# A nanobody against a Pseudoalteromonas acyl carrier protein

Target, acyl carrier protein from Pseudoalteromonas: MKNKQIIKELILIQNPSVDLSNEADFSSSFAELGLDSIDVMTIVLKIKRELGIDINDEQLSKLGTVSELIEFLDNK

Starting nanobody, numbered sequentially along the chain: QVQLVESGGGLVQAGGSLRLSCAASGSSSDVDLRGWYRQAPGKQRELVAVISVDPQTVYADSVEGRSTISSDNAKNTVYLQLSSLKPEDTAVYYCNASEYFYGNWKPRDSYWGQGTQVTVSS

This is the structural model for those sequences.
Amino acid sequence: MKNKQIIKELILIQNPSVDLSNEADFSSSFAELGLDSIDVMTIVLKIKRELGIDINDEQLSKLGTVSELIEFLDNK
Amino acid sequence: QVQLVESGGGLVQAGGSLRLSCAASGSSSDVDLRGWYRQAPGKQRELVAVISVDPQTVYADSVEGRSTISSDNAKNTVYLQLSSLKPEDTAVYYCNASEYFYGNWKPRDSYWGQGTQVTVSS
């Protein structure tokens, strides 16, 4: 996954208490990881800033886990 | 169940200002975020600004420093003040209310208004 490390870093900068130490954590929902709606919207905007990739509201509604987000970004 | 009605759009000269209003009727205790999105001709709908119940706010880079989102809970209304308007701000502006479902980011329900046109002439 090309974007795994940068997305992990963006998440941990946004919320340092998130635990992504195991592969299974990438399949947990954002809420299970402790990311609230403001965290996720902030991360989406940082992705636009850092990677130049827009994630619109309809696309975001289909992304429920960190691994789904990374896969979406890797296919851009 | 929530119905949203936008108002305050219109034609404005570049450098001008508008205040958009979004009144909600009905309610759900599950609404987590309220906000504004916009869709310009030929483009995908994009985030403008959101406000949480705390409140906390998030702004898209394109409007940061030129916009303020706020809420009046007594009136069940969210406002977007836009200033220093540019022709590229021309779009249909939609208000949104999203229910954050506990345990999952993917909201069960998302409510949208019909949209209000903002046109900024040069």

All structures and binding effects described here come from prediction rather than measurement.

## Around target S37 and I38

The first step is D32Y/L33N/V58S. Binder D32 hydrogen-bonds to target S37, binder L33 rests against target S37 and I38, and binder V58 meets target I38 and L45. Next to the starting design, the variant is predicted to bind far worse. No reliable complex emerges. Making two hydrophobic contact residues polar may be responsible, but the mutations cannot be separated.

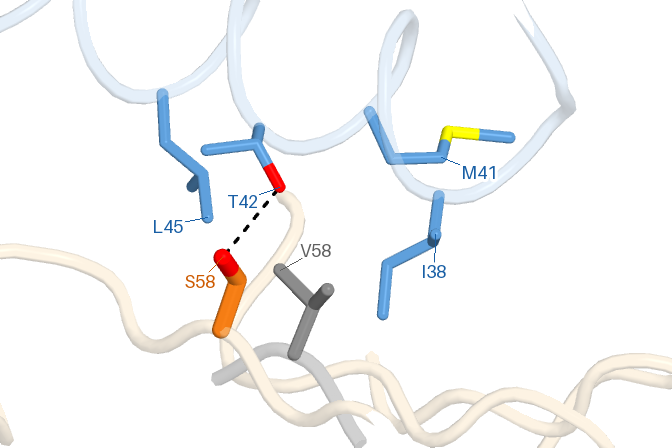
V58S beside target I38, M41, T42 and L45, with the old side chain gray, the new one orange and target residues blue. Each close-up shows one of several predicted models, with close polar atoms joined by dashes; only those that persist from model to model count as bonds in the text.

In S52D/Y100L, binder S52 lies against target I38, while binder Y100 has no regular partner. From what the model says, the pair likely diminishes binding, so the starting design remains the current lead. The new leucine reaches target S37. The aspartate keeps the old contact but sits near target D36, where repulsion is a possible cost.

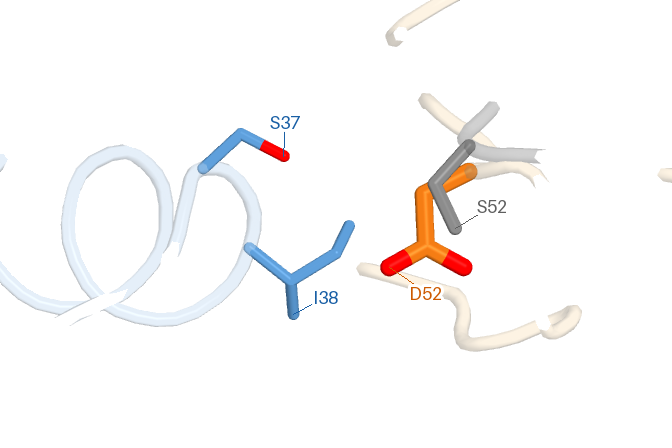
S52D with target S37 and I38.

S52D/W105F/P107G again alters the serine beside target I38. Binder W105 touches target F30, S37, V40, M41 and L60, and binder P107 makes no lasting contact. The predicted effect is improved binding, and this variant becomes the current lead. Binder F105 settles against target V40, L60 and L63, and the glycine grazes target S61. A smaller ring on a more flexible loop may fit this hydrophobic patch better, even with the aspartate still near target D36.

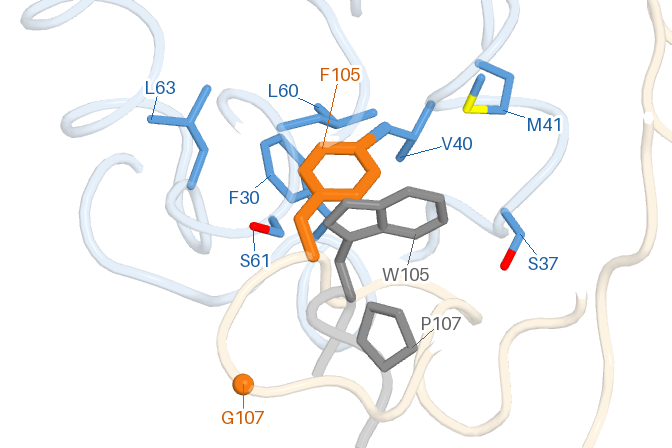
W105F and P107G with target F30, V40, M41, L60, S61 and L63.

D32E/V58T lengthens the binder's hydrogen-bond partner for target S37 and adds a hydroxyl where the valine meets target I38 and L45. Predicted binding is far worse than that of the current lead. Both mutations look conservative, yet the model cannot place the variant with confidence, leaving the cause unclear.

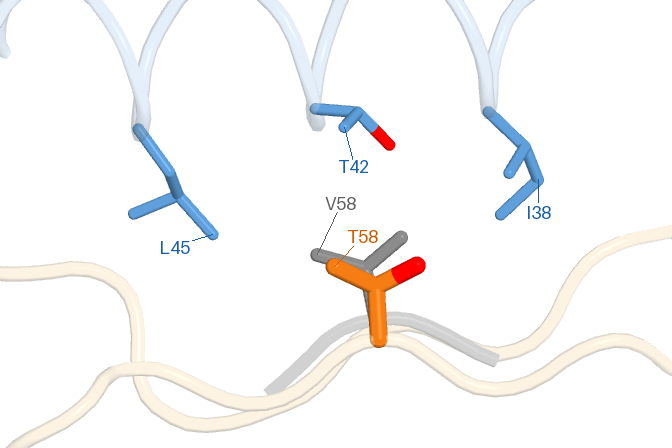
V58T, laid onto the earlier design's pose, with target I38, T42 and L45.

D32Q/F101L changes two binder residues that contact target S37, one by hydrogen bonding and one through its ring. The predicted call is worse. The glutamine finds no consistent partner and the leucine only brushes target A31, so reduced contact with target S37 may explain the decline.

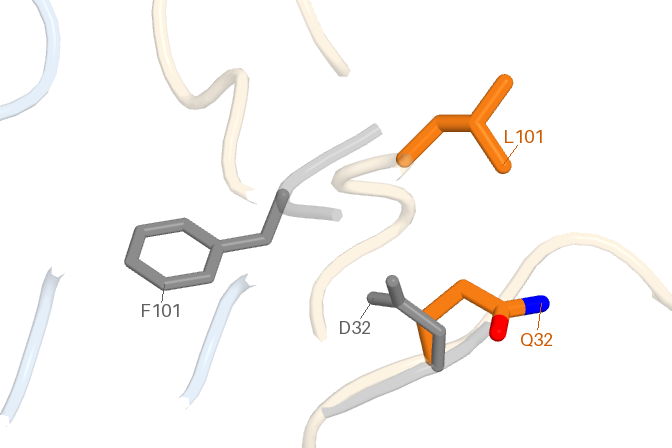
F101L and D32Q, with the old binder laid onto the new pose and no target residue close enough to draw.

## CDR2 and the flanking loops

Q56K/V58A replaces two binder residues that lean on target I38, the valine also reaching target L45. Introduced together, they improve predicted binding and are carried forward in the current lead. Binder K56 keeps its contact and adds a salt bridge to target D36. The alanine only skims target I38, T42 and L45, while binder V50 now meets target I38. Charge pairing and a closer fit are both plausible contributors.

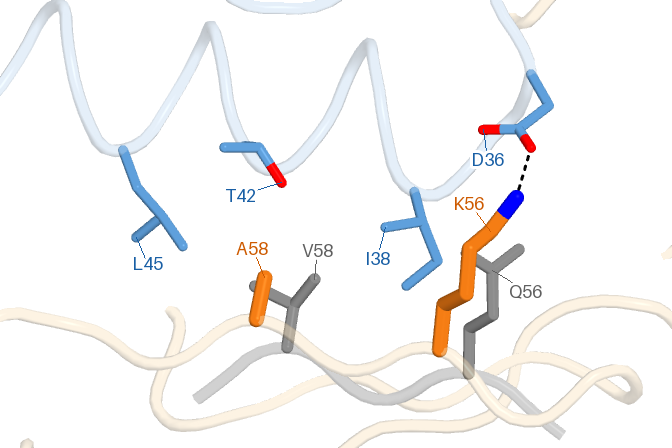
V58A and Q56K with target D36, I38, T42 and L45.

In D52M/R108K, binder D52 touches target I38 near target D36, and binder R108 forms a salt bridge with target D57. Next to the current lead, the variant is predicted to bind far worse. The methionine lies against target D36 and I38, while the lysine loses hold of the target. Relieving the like-charge pairing is evidently not enough; the added bulk or the lost bridge may outweigh it.

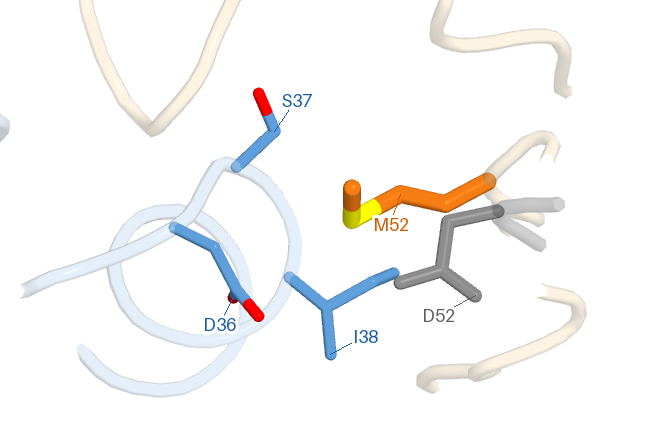
D52M with target D36, S37 and I38.

K56M/G103F replaces the lysine that pairs with target D36 and touches target I38, along with a glycine lightly contacting target F30 and A31. The model says this likely diminishes binding greatly. It yields no trustworthy arrangement. Methionine cannot form the salt bridge, and phenylalanine may crowd the loop.

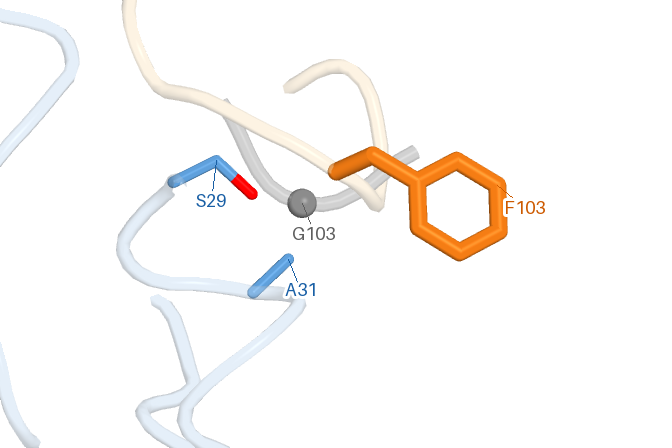
G103F with target S29 and A31.

L33I/S110R concerns binder L33, now against target S37, I38 and M41, and binder S110, which grazes target D57. The expected effect is reduced binding. The isoleucine no longer reaches target M41. The new arginine pairs with target D57 as binder R108 lets go, so one bridge seems merely to replace another while hydrophobic contact shrinks.

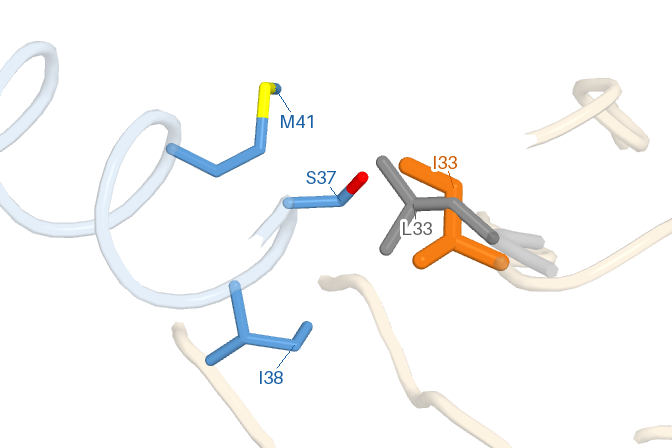
L33I with target S37, I38 and M41.

D32W/Y102W puts tryptophans in place of the aspartate bonded to target S37 and a tyrosine just touching target A31. Computed binding is worse than that of the current lead. Binder W32 has no stable partner, and binder W102 only skims target F30, A31 and L35 through S37. Binder R108 also loses its salt bridge. Such glancing contacts probably repay little of what is lost.

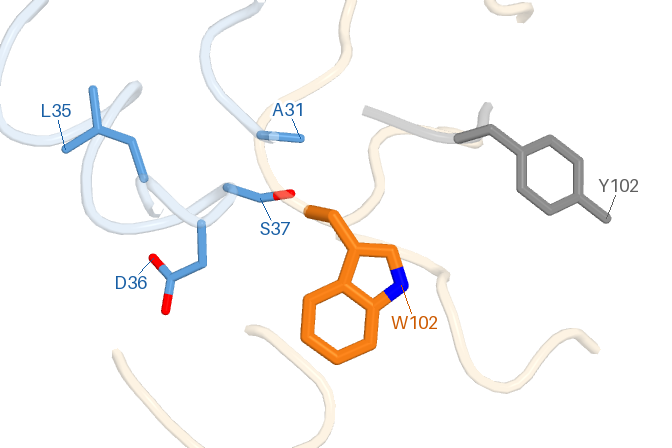
Y102W, with the old binder laid onto the new pose, beside target A31, L35, D36 and S37.

L33P/G103R changes the leucine against target S37, I38 and M41 and the glycine beside target F30 and A31. The predicted call is far worse. The arginine makes a backbone-to-backbone hydrogen bond with target A31, and new salt bridges appear elsewhere. However, the proline misses target M41, and binder D32 and R108 lose their polar links. Introducing proline and removing glycine may both distort the loops.

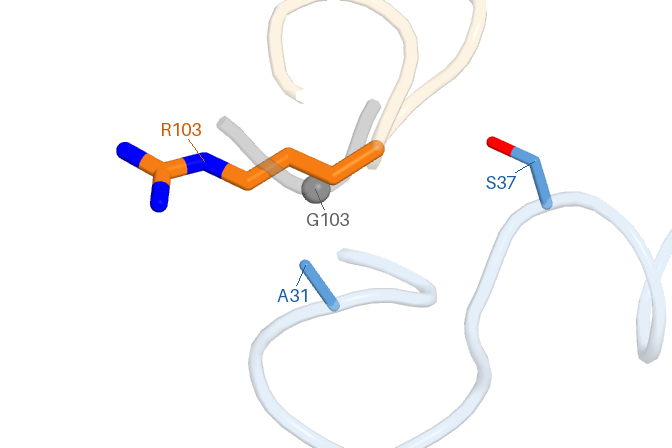
G103R with target A31 and S37.

D52E/T57I enlarges two binder residues at target I38: the aspartate, which also neighbors target D36, and a threonine in slight contact. Together they sharply impair predicted binding. The contacts are essentially unchanged and do not explain the result.

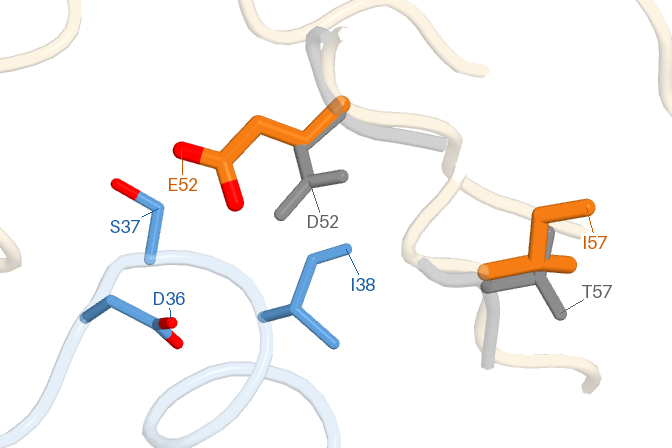
D52E and T57I with target D36, S37 and I38.

## CDR3 and its neighbors

In K106R/R108L, binder K106 lies along target K62, L63 and G64 and pairs with target E68, while binder R108 pairs with target D57. The variant is predicted to bind about as well as the current lead, which is retained. Binder R106 disengages, and hydrogen bonds from binder D32 and G107 disappear. Meanwhile, the leucine meets target D57 and L60, and binder Y100 engages target D36, V40 and the L35 backbone. These gains may balance the losses.

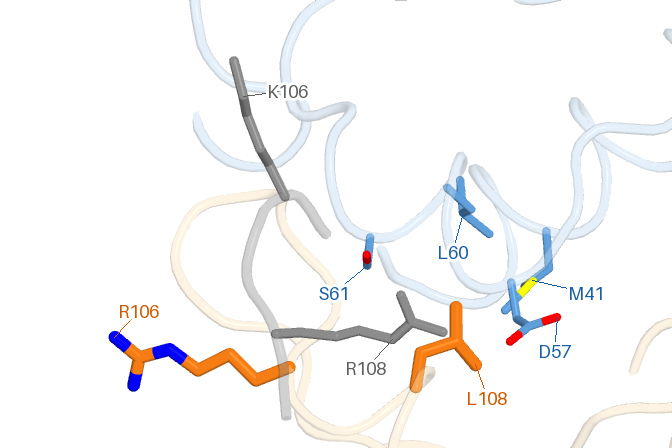
K106R and R108L, with the old binder laid onto the new pose, near target M41, D57, L60 and S61.

L33F/Y59A/R108L alters the leucine at target S37, I38 and M41, a tyrosine grazing target L45, and the arginine paired with target D57. By the model's account, binding likely falls steeply. The phenylalanine and alanine keep the old partners, but binder L108 now finds none, and binder D32 loses its hydrogen bond. Since R108L was tolerated in the previous step, suspicion falls on the other mutations or the combination.

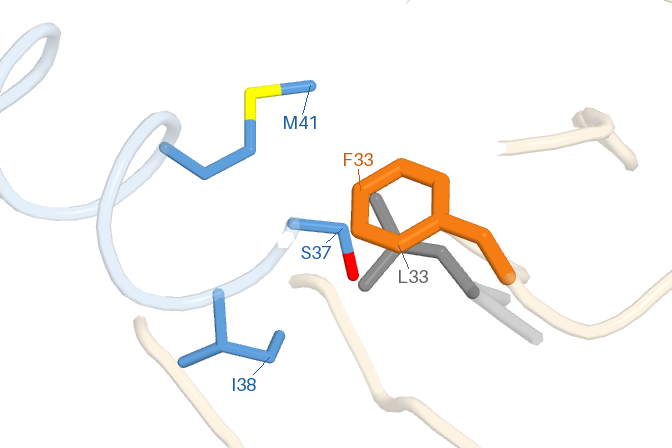
L33F with target S37, I38 and M41.

D52L/Y59F/G103V changes the aspartate at target I38, the tyrosine near target L45 and the glycine near target F30 and A31. The predicted effect is a large reduction in binding. No dependable complex is found. Every replacement of binder G103 has accompanied a steep decline, suggesting a need for its small size or flexibility.

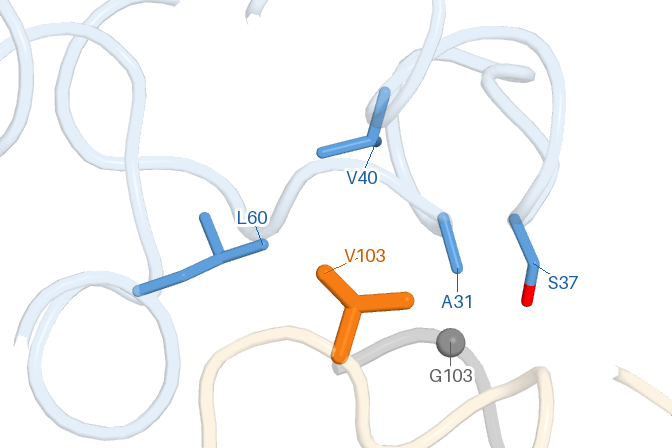
G103V, laid onto the earlier design's pose, with target A31, S37, V40 and L60.

Y100L/D109R replaces two binder residues that lack persistent target contacts. Predicted binding is better than that of the current lead, and the variant takes its place. The leucine only brushes target S37 and the arginine stays free, but binder N104 now hydrogen-bonds to target S29 and the backbone of target F30 and A31. Binder D32 loses its hydrogen bond and binder R108 its salt bridge. The benefit is probably indirect, through loop shape or a more positive charge facing an acidic target. Y100L also appeared in a weaker-ranked variant, so it cannot be credited alone.

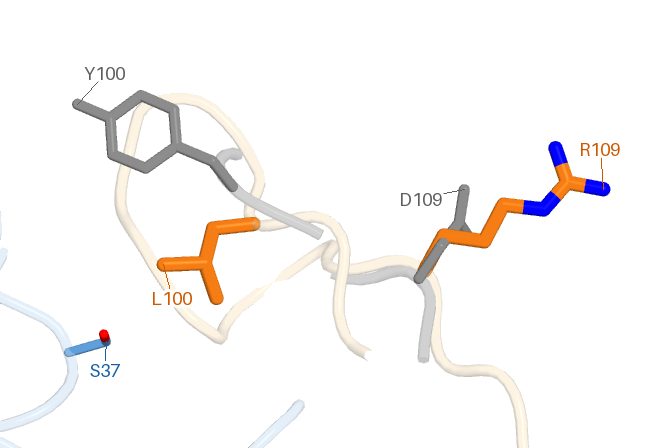
Y100L and D109R with target S37.

D52F/G107L adds bulk in place of the aspartate at target I38 and the glycine skimming target S61. The predicted call is far worse. The model settles on no convincing orientation, and crowding at either site is possible.

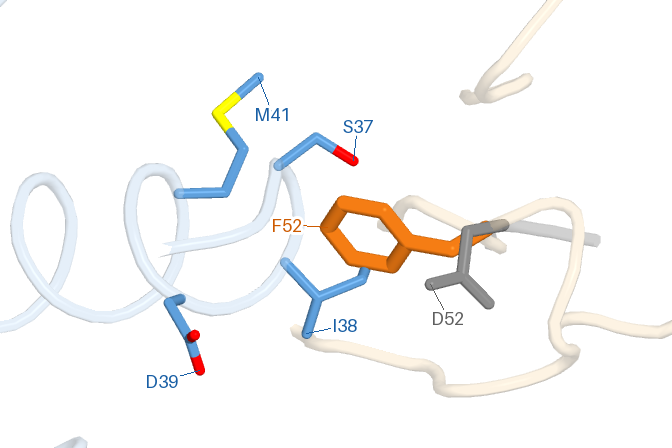
D52F, laid onto the earlier design's pose, with target S37, I38, D39 and M41.

D52P/N104H replaces that same aspartate and the asparagine bonded to target S29, F30 and A31. The pair severely impairs predicted binding. Again the complex is too uncertain to interpret, though proline could bend CDR2 and histidine may not reproduce the hydrogen bonds.

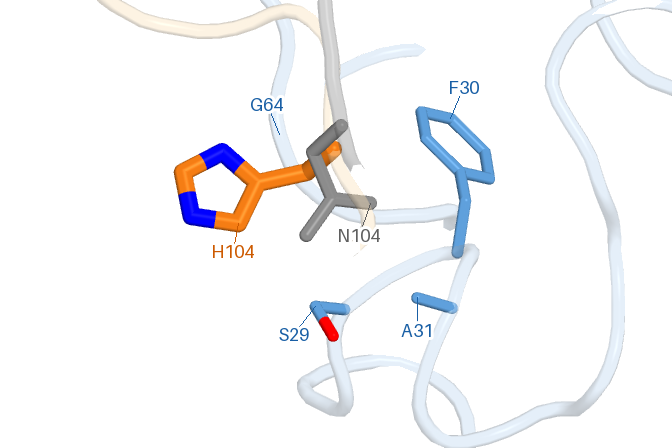
N104H with target S29, F30, A31 and G64.

L33Q/Y59F/K106H changes the leucine on target S37 and I38, the tyrosine near target L45, and the lysine that runs along target S61 through G64 and pairs with target E68. Next to the current lead, the variant is predicted to bind far worse. The glutamine hydrogen-bonds to target S37, the phenylalanine keeps its light contact, and binder K56 gains a bridge to target D39. However, the histidine disengages and binder N104 loses its hydrogen bonds, suggesting a loosened CDR3.

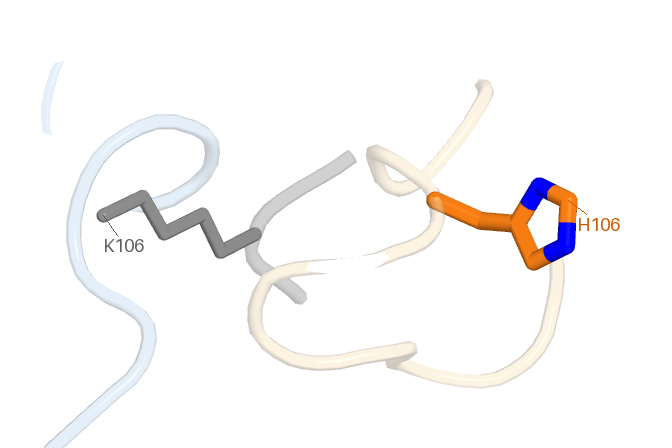
K106H, with the old binder laid onto the new pose and no target residue close enough to draw.

## The interface as a whole

The best design carries S52D/Q56K/V58A/Y100L/W105F/P107G/D109R. It has a confidently modelled interface and is predicted to bind far better than the start.

Final sequence: QVQLVESGGGLVQAGGSLRLSCAASGSSSDVDLRGWYRQAPGKQRELVAVIDVDPKTAYADSVEGRSTISSDNAKNTVYLQLSSLKPEDTAVYYCNASELFYGNFKGRRSYWGQGTQVTVSS

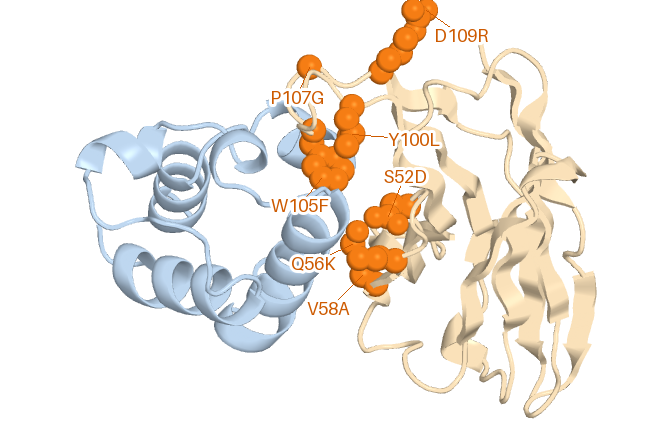
The final complex, with the target pale blue, the binder pale orange and side chains that differ from the start as orange spheres.

The predictions favor moderately sized hydrophobic side chains at the center: binder L33 and V50 at target I38, binder L47 at target M41 and L45, and binder F105 at target V40, M41 and L60. Small, nonpolar alanine appears to suit binder position 58.

Around this center they favor complementary charges, pairing binder K56, K106, E46 and D61 with target D36, E68, K48 and R49, respectively. Binder N104 supplies hydrogen bonds to target S29 through A31. The salt bridge from binder R108 appears dispensable, and the final arginine instead hydrogen-bonds to target S61 and the D57 backbone.

The predictions disfavor bulky residues or proline at binder position 52, despite its aspartate's acidic neighbor, and disfavor replacing binder L33 or G103. Replacing binder D32 also fares poorly, although the final design lacks its hydrogen bond. Because mutations always came in groups, these preferences remain inferences about individual positions.